# Minibinder substitutions against a Reichenbachiella DjlA N-terminal domain-containing protein

Target sequence: MNKPSEITLDVFGKILYALAMADGKVQDAEIKVLQQIVREDEWADRIKLSFDTAMDLEMDPKMVFYKNIRILKTLRSVEYMPYFIHLMNRVAQAHGGVVPAEKEMILDLAEQFKGEEILA

Starting binder sequence: SKEVEEAVEELAPAIFGAAFLKALNHPEVKKGMGRKGVKKLLKKLVKEYLKEVKEILGELGVPGLEEIVELLEEELEKGFDEFHKQVMKEVEKQ

The predicted pose of the binder on its target:
Amino acid sequence: MNKPSEITLDVFGKILYALAMADGKVQDAEIKVLQQIVREDEWADRIKLSFDTAMDLEMDPKMVFYKNIRILKTLRSVEYMPYFIHLMNRVAQAHGGVVPAEKEMILDLAEQFKGEEILA
Amino acid sequence: SKEVEEAVEELAPAIFGAAFLKALNHPEVKKGMGRKGVKKLLKKLVKEYLKEVKEILGELGVPGLEEIVELLEEELEKGFDEFHKQVMKEVEKQ
Repeated sequence: MNKPSEITLDVFGKILYALAMADGKVQDAEIKVLQQIVREDEWADRIKLSFDTAMDLEMDPKMVFYKNIRILKTLRSVEYMPYFIHLMNRVAQAHGGVVPAEKEMILDLAEQFKGEEILA
Repeated sequence: SKEVEEAVEELAPAIFGAAFLKALNHPEVKKGMGRKGVKKLLKKLVKEYLKEVKEILGELGVPGLEEIVELLEEELEKGFDEFHKQVMKEVEKQ
């Protein structure tokens, strides 16, 4: 799998920020999980930069989530969906369980790309 | 066409967003780059991210790529001064 573009990683970082904000604030546990992911994965540096900037600017999570999902679709980023879903689950599980809102957001993303990677 | 217009409406903000992120976290901007310097940096970054989008869509064989790029260039040029103002607002808060 080829390295995603910086734009693709930026877009996903904002989606991940919106996920972490699902219960009204980014938890310390979610920040620590993202820091750990950056240590494991060179692609995550740019994802974290985008996440942190969205958090610092206090971007509206709901608007950011759906707007950036549309951008991922326009960039046809379906090949990265297993990777992105994996990271979303890791962040959502950071404090011992996935809240219903986070589960719904992960399912919403997966639904938007359902069937686009059907080809054998 | 509708598909081209939708792509442009989504991709122009994505390009501006990437340039914004890069500029806000740029070492020289954090040290206090002036308004003129930030403007030059943003023009460079927007061009670089537009090139990245062209490469992505070109590799995927997206129909109407030439029209998408033409309209993106127009949209980015039209929106650039407002974008620069928005970037300066955030830079000056730092």

The target was a co-chaperone DjlA N-terminal domain-containing protein from Reichenbachiella, possibly one domain of the full protein. Its mostly helical site mixed hydrophobic residues (I7, L49, L57, I71, L75) with charged ones (E6, D10, K14, R46, R70, R76). Helix 1 of the 94-residue starting binder ran from target R70 and T74 across to target L49 and T53, while helix 3 lay along target S5, E6, I7, L75 and R76.

All structures and outcomes here were computed, and experiments might show something different. Each round made one substitution in the best design so far.

Round 1. P to A at position 13 left the ranking about where it was. Neither residue kept up a contact with the target. Alanine usually suits a helix better than proline, but that brought no evident benefit in binder helix 1, and the starting design was retained.

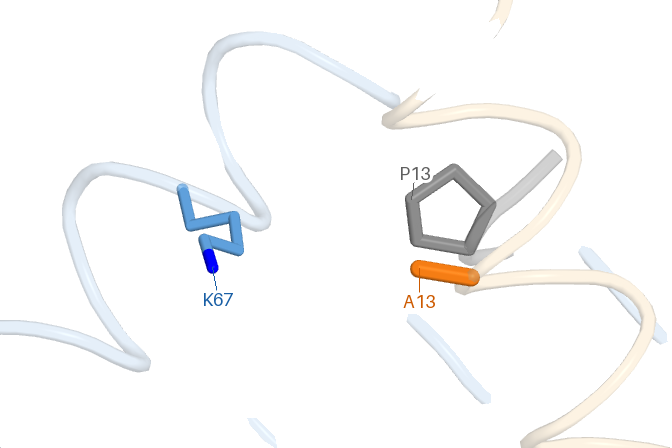
P to A at binder position 13 near target K67, with the old side chain gray, the new one orange and the target blue. Throughout, dashed lines are the polar contacts of just the one model drawn; the text follows the consensus of the predictions, so the two can differ.

Round 2. L to Y at position 11 was strongly disfavored by the calculation. The leucine had rested against target T74 and L75. Tyrosine kept those contacts and added hydrogen bonds to T74, but binder E52 lost its hydrogen bond to the backbone of target I7. The larger ring may have shifted the binder enough to disturb helix 3.

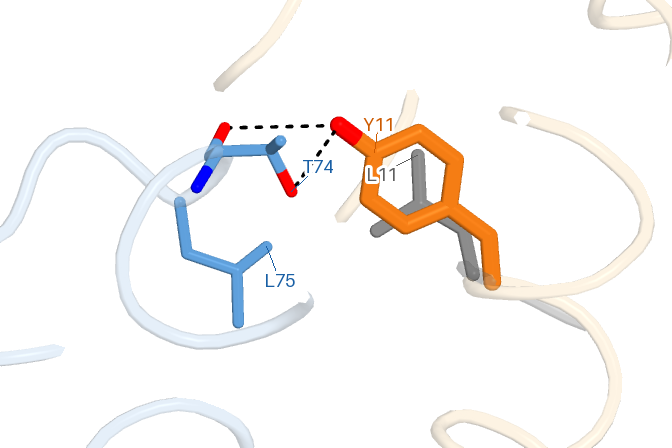
L to Y at binder position 11, with target T74 and L75.

Round 3. E to K at position 48 ranked better and was carried forward. The glutamate, in helix 3, had no lasting partner on the target, whereas lysine formed a salt bridge with target E6. Binder K22 gave up its own bridge to that residue, and binder E52 stopped packing against target S5. Replacing a negative charge with a positive one near target E6 apparently outweighed these losses.

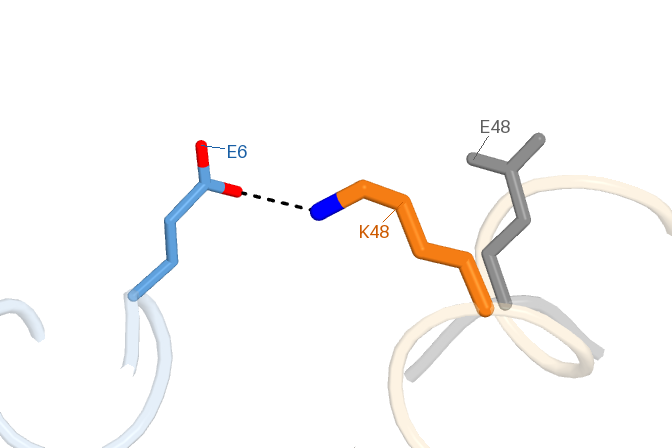
E to K at binder position 48, beside target E6.

Round 4. G to L at position 17 was computed to be highly unfavorable. The glycine in helix 1 had only grazed target K14, and leucine packed against it. The added contact did not explain the result, though there may have been too little room for a large side chain.

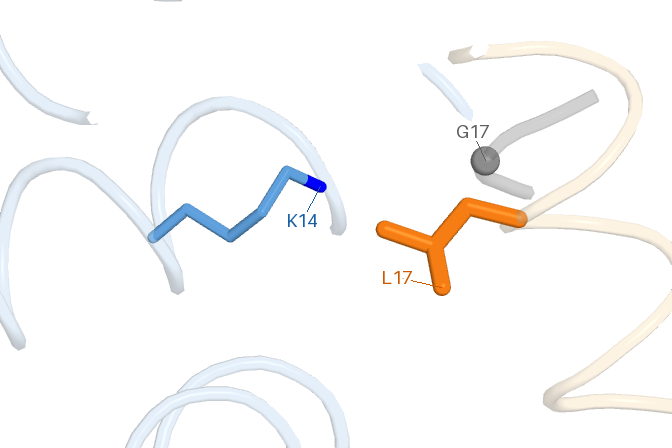
G to L at binder position 17, with target K14.

Round 5. A to F at position 14 ranked far worse. The alanine's methyl group had sat against target I7 and I71. Phenylalanine left I7 and reached target V11, K67, N68 and I71, while binder L11 came away from target L75. The ring was probably too large for this hydrophobic spot.

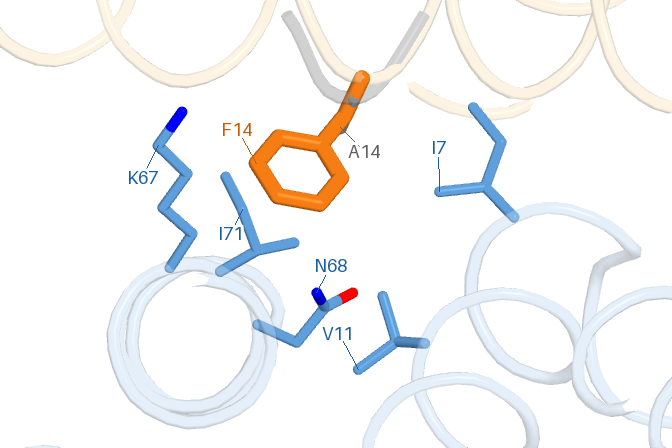
A to F at binder position 14, among target I7, V11, K67, N68 and I71.

Round 6. A to Y at position 14 was also strongly disfavored. Tyrosine met target V11, N68 and I71 and hydrogen-bonded to N68. However, binder L11 lost target T74 and L75, and binder E52 lost its bond to the target I7 backbone. A new polar contact seemed unable to offset the bulk.

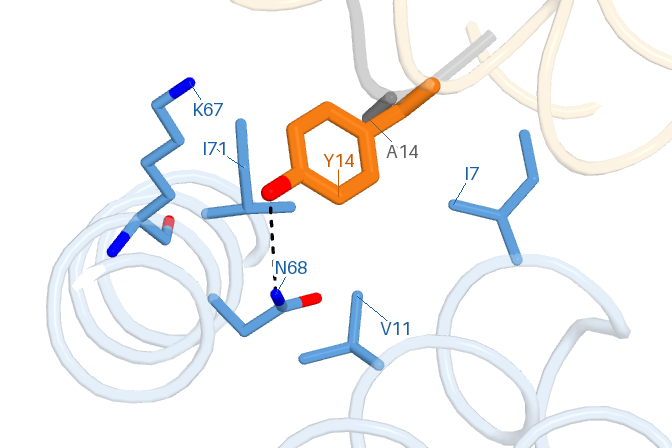
A to Y at binder position 14, among target I7, V11, K67, N68 and I71.

Round 7. With I to W at position 15, the design ranked far worse. The isoleucine had made only glancing contact with target I7. The variant could not be placed reliably on the target, so its contacts were unknown, although tryptophan may simply have been too big to fit there.

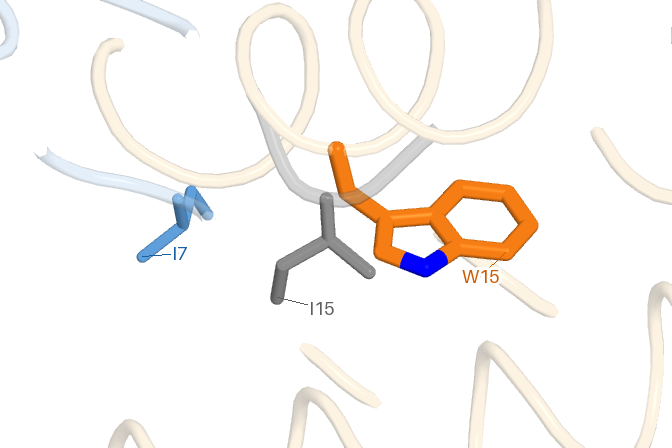
I to W at binder position 15 near target I7, with the variant overlaid on the earlier pose.

Round 8. L to H at position 60 was favored by the calculation and joined K48 in the best design so far. The leucine in helix 3 had leaned against R76 in a target loop. Histidine preserved that packing and added a hydrogen bond to the R76 backbone. A ring able to do both plausibly suited this polar loop better than a purely hydrophobic side chain.

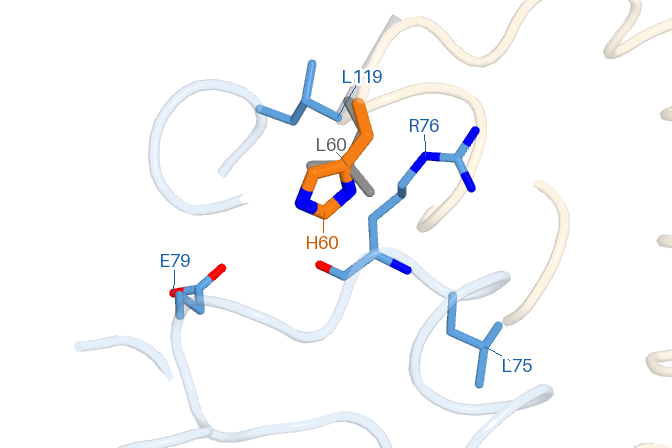
L to H at binder position 60, with target L75, R76, E79 and L119.

Round 9. A to H at position 18 ranked worse. Alanine had touched target I7; histidine also reached target E6 and D10, hydrogen-bonding to D10. Binder K22 regained its bridge to target E6, and binder L24 met target L57. In exchange, binder K48 and Y49 lost their polar links to target E6, and binder E10 lost its hydrogen bond to target T74. The displaced interactions were probably worth more than the new ones.

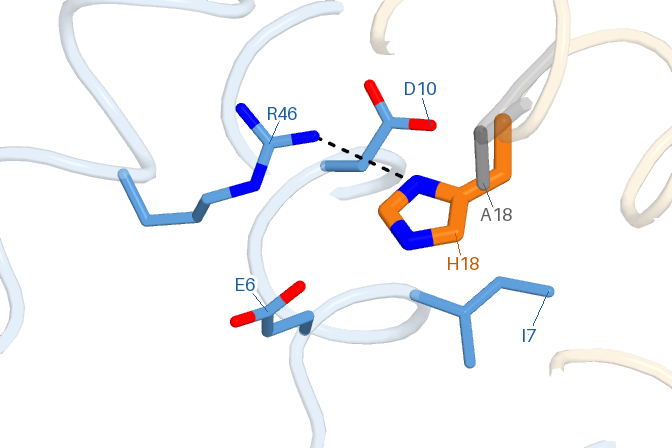
A to H at binder position 18, with target E6, I7, D10 and R46.

Round 10. G to I at position 17 was strongly disfavored by the calculation. Glycine had no persistent contact in this design, and isoleucine merely brushed target K14. Binder A7 gained target T74, binder E10 traded contacts at target R70 and T74 for K67 and I71, and binder E52 lost its bond to the target E6 backbone. Together with the leucine result, this suggested that bulk here hindered the seating of helix 1.

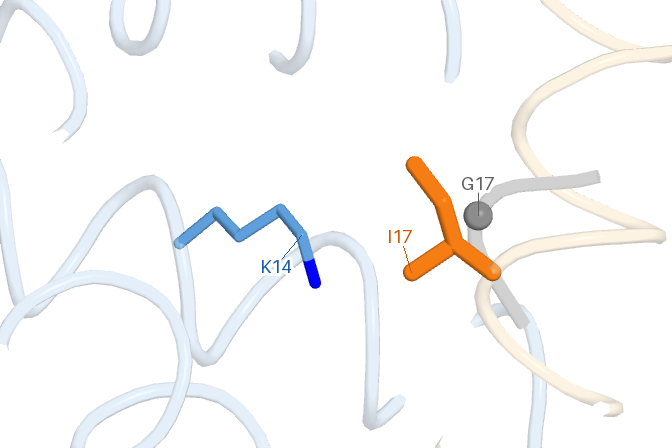
G to I at binder position 17, with target K14.

Round 11. L to H at position 11 was computed to be very unfavorable. Like leucine, histidine lay against target T74 and L75, but hydrogen bonds disappeared between binder E10 and target T74 and between binder E52 and the target E6 backbone. Since tyrosine had also fared badly, the patch appeared to prefer an aliphatic side chain to a polar ring.

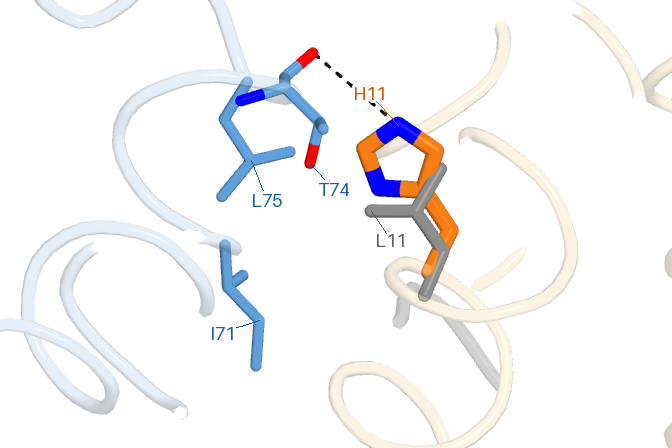
L to H at binder position 11, with target I71, T74 and L75.

Round 12. V to L at position 62 was disfavored. The valine, in a binder loop, had touched target R76. Leucine held no regular contact, and binder H60 lost both its packing and its hydrogen bond there. New contacts from binder K22, L57 and Q86 to target E6, R76 and L57, respectively, did not compensate. Valine may have helped keep binder H60 against the target loop.

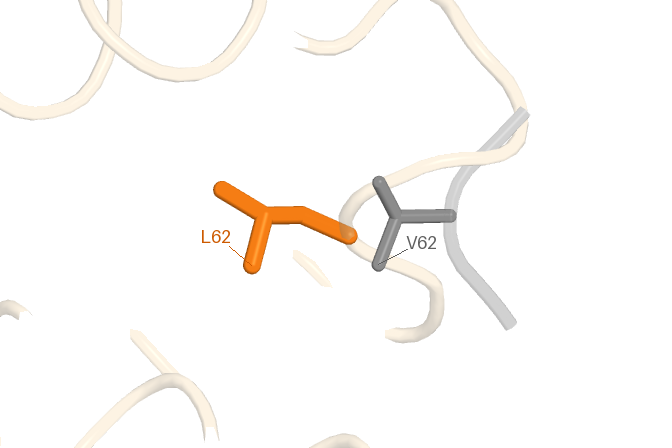
V to L at binder position 62, with the old binder overlaid on the new pose and no target residue near enough to draw.

Round 13. A to F at position 14, now in the design carrying H60, again ranked far worse. This time the ring kept alanine's partners, target I7 and I71, and added target V11. Binder Y49, E52 and I56 also gained packing against target I7. These contacts did not account for the drop, but every aromatic variant at this position was consistent with a size limit.

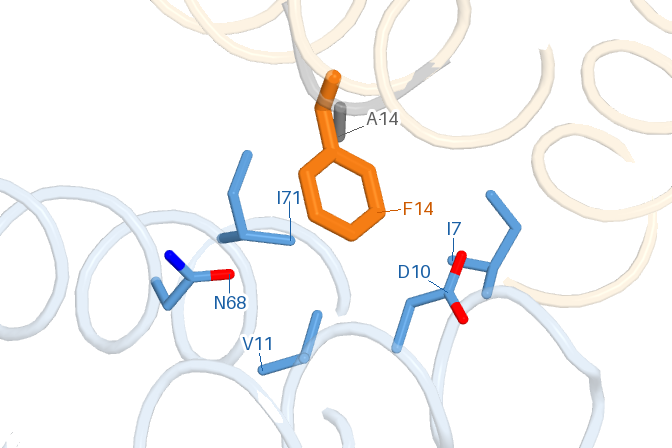
A to F at binder position 14, among target I7, D10, V11, N68 and I71.

Round 14. L to V at position 21 was computed to be favorable and was kept alongside K48 and H60. Leucine had spanned target D10, R46, L49, S50 and T53, while valine touched only L49, S50 and T53. Binder A18 now packed against target D10 and hydrogen-bonded through its backbone to target R46, which also met binder K22. The shorter side chain probably let neighboring parts of helix 1 settle closer.

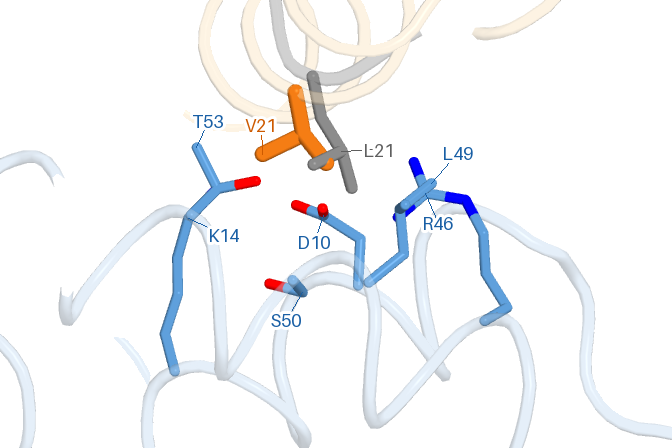
L to V at binder position 21, with target D10, K14, R46, L49, S50 and T53.

Round 15. E to M at position 10 was about neutral in the calculation, so glutamate stayed. Its salt bridge to target R70 and hydrogen bond to target T74 gave way to methionine packing against target R70, I71 and T74. Binder E6 took over the bridge, binder P13 met target K67, and binder V53 left target I7. The gains and losses seemed to cancel.

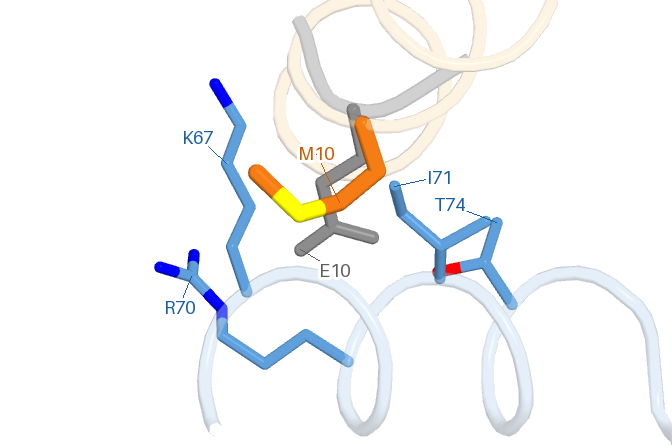
E to M at binder position 10, with target K67, R70, I71 and T74.

Round 16. E to W at position 52 ranked far worse. Despite lying near the like charge of target E6, the glutamate had packed against target S5 and E6 and hydrogen-bonded to the backbone of target E6 and I7. No dependable placement emerged for the variant. Tryptophan cannot accept hydrogen bonds as a carboxylate does, so it probably removed an anchor while adding bulk.

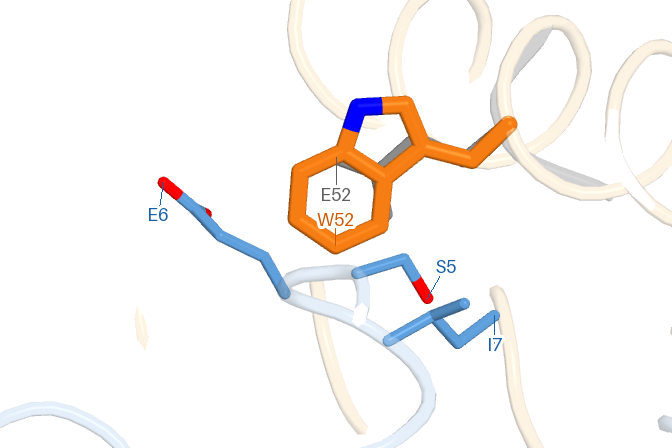
E to W at binder position 52 near target S5, E6 and I7, with the variant overlaid on the earlier pose.

Round 17. I to T at position 56 made little difference to the ranking and was not adopted. The isoleucine in helix 3 had rested on target L75, whereas threonine only skimmed target S5 and L75. That hydrophobic contact apparently contributed little.

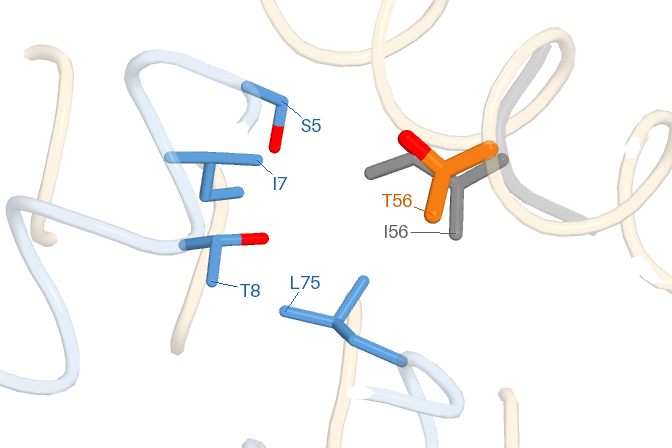
I to T at binder position 56, with target S5, I7, T8 and L75.

Round 18. I to R at position 15 was strongly disfavored by the calculation. Isoleucine packed against target I7 in the best design so far, but the variant's position on the target was too uncertain to assign contacts. As with tryptophan, a larger side chain probably fitted poorly, and burying a charge could have added to the cost.

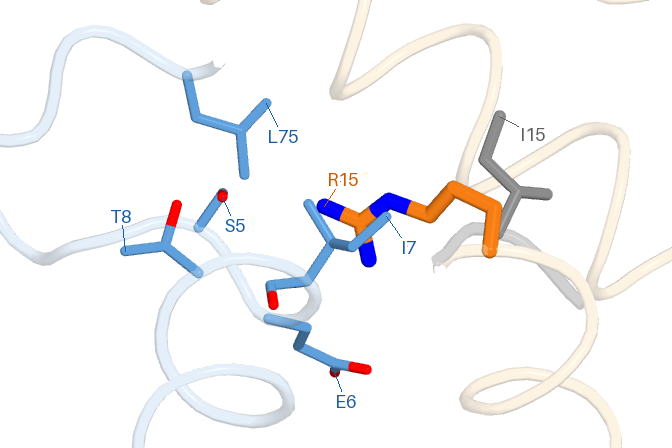
I to R at binder position 15 near target S5, E6, I7, T8 and L75, with the variant overlaid on the earlier pose.

Round 19. V to K at position 21 was computed to be highly unfavorable. Lysine retained valine's contacts and formed a salt bridge with target D10, but came close to the positive charge of target K14. Binder K22 and L24 lost their packing against target R46 and L57, respectively, and binder N25 lost its hydrogen bond to target T53. Extra length and charge repulsion may both have unsettled this end of the helix.

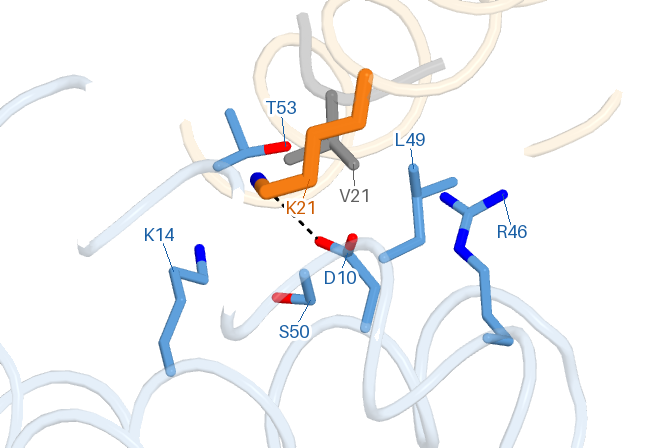
V to K at binder position 21, with target D10, K14, R46, L49, S50 and T53.

The best design overall came from round 14 and combined E to K at position 48, L to H at position 60 and L to V at position 21. It ranked far better than the start, and its interface was predicted with confidence.

Final binder sequence: SKEVEEAVEELAPAIFGAAFVKALNHPEVKKGMGRKGVKKLLKKLVKKYLKEVKEILGEHGVPGLEEIVELLEEELEKGFDEFHKQVMKEVEKQ

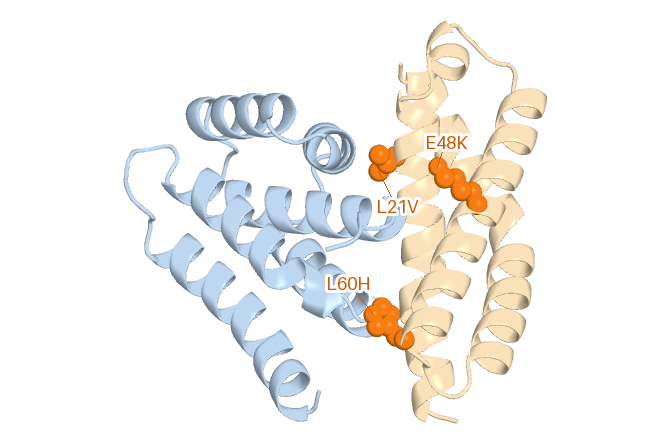
The final complex, with the target pale blue, the binder pale orange and the side chains changed from the start as orange spheres.

On binder helix 1, the predictions favored a face of small and aliphatic residues: L11 against target T74 and L75, A14 against target I71, I15 and A18 against target I7, glycine at position 17, and a compact V21 against target L49, S50 and T53.

On helix 3, they favored well-placed polar groups: binder K48 pairing with target E6, binder E52 bonding to the backbone of target E6 and I7, and binder H60 bonding to the target R76 backbone, with the binder's loop residue V62 alongside. Binder Y49 also hydrogen-bonded to target E6 and R46, but was never varied. Binder positions 10, 13 and 56 tolerated methionine, alanine and threonine, respectively.

The predictions argued against polar rings at binder position 11, bulkier side chains at 14, 15, 17, 18 and 62, lysine at 21 and tryptophan at 52. Several of these made new contacts yet ranked worse, often while existing contacts elsewhere were lost. Overall, the calculation favored side chains that let helix 1 lie close and kept helix 3 hydrogen-bonded to the target backbone.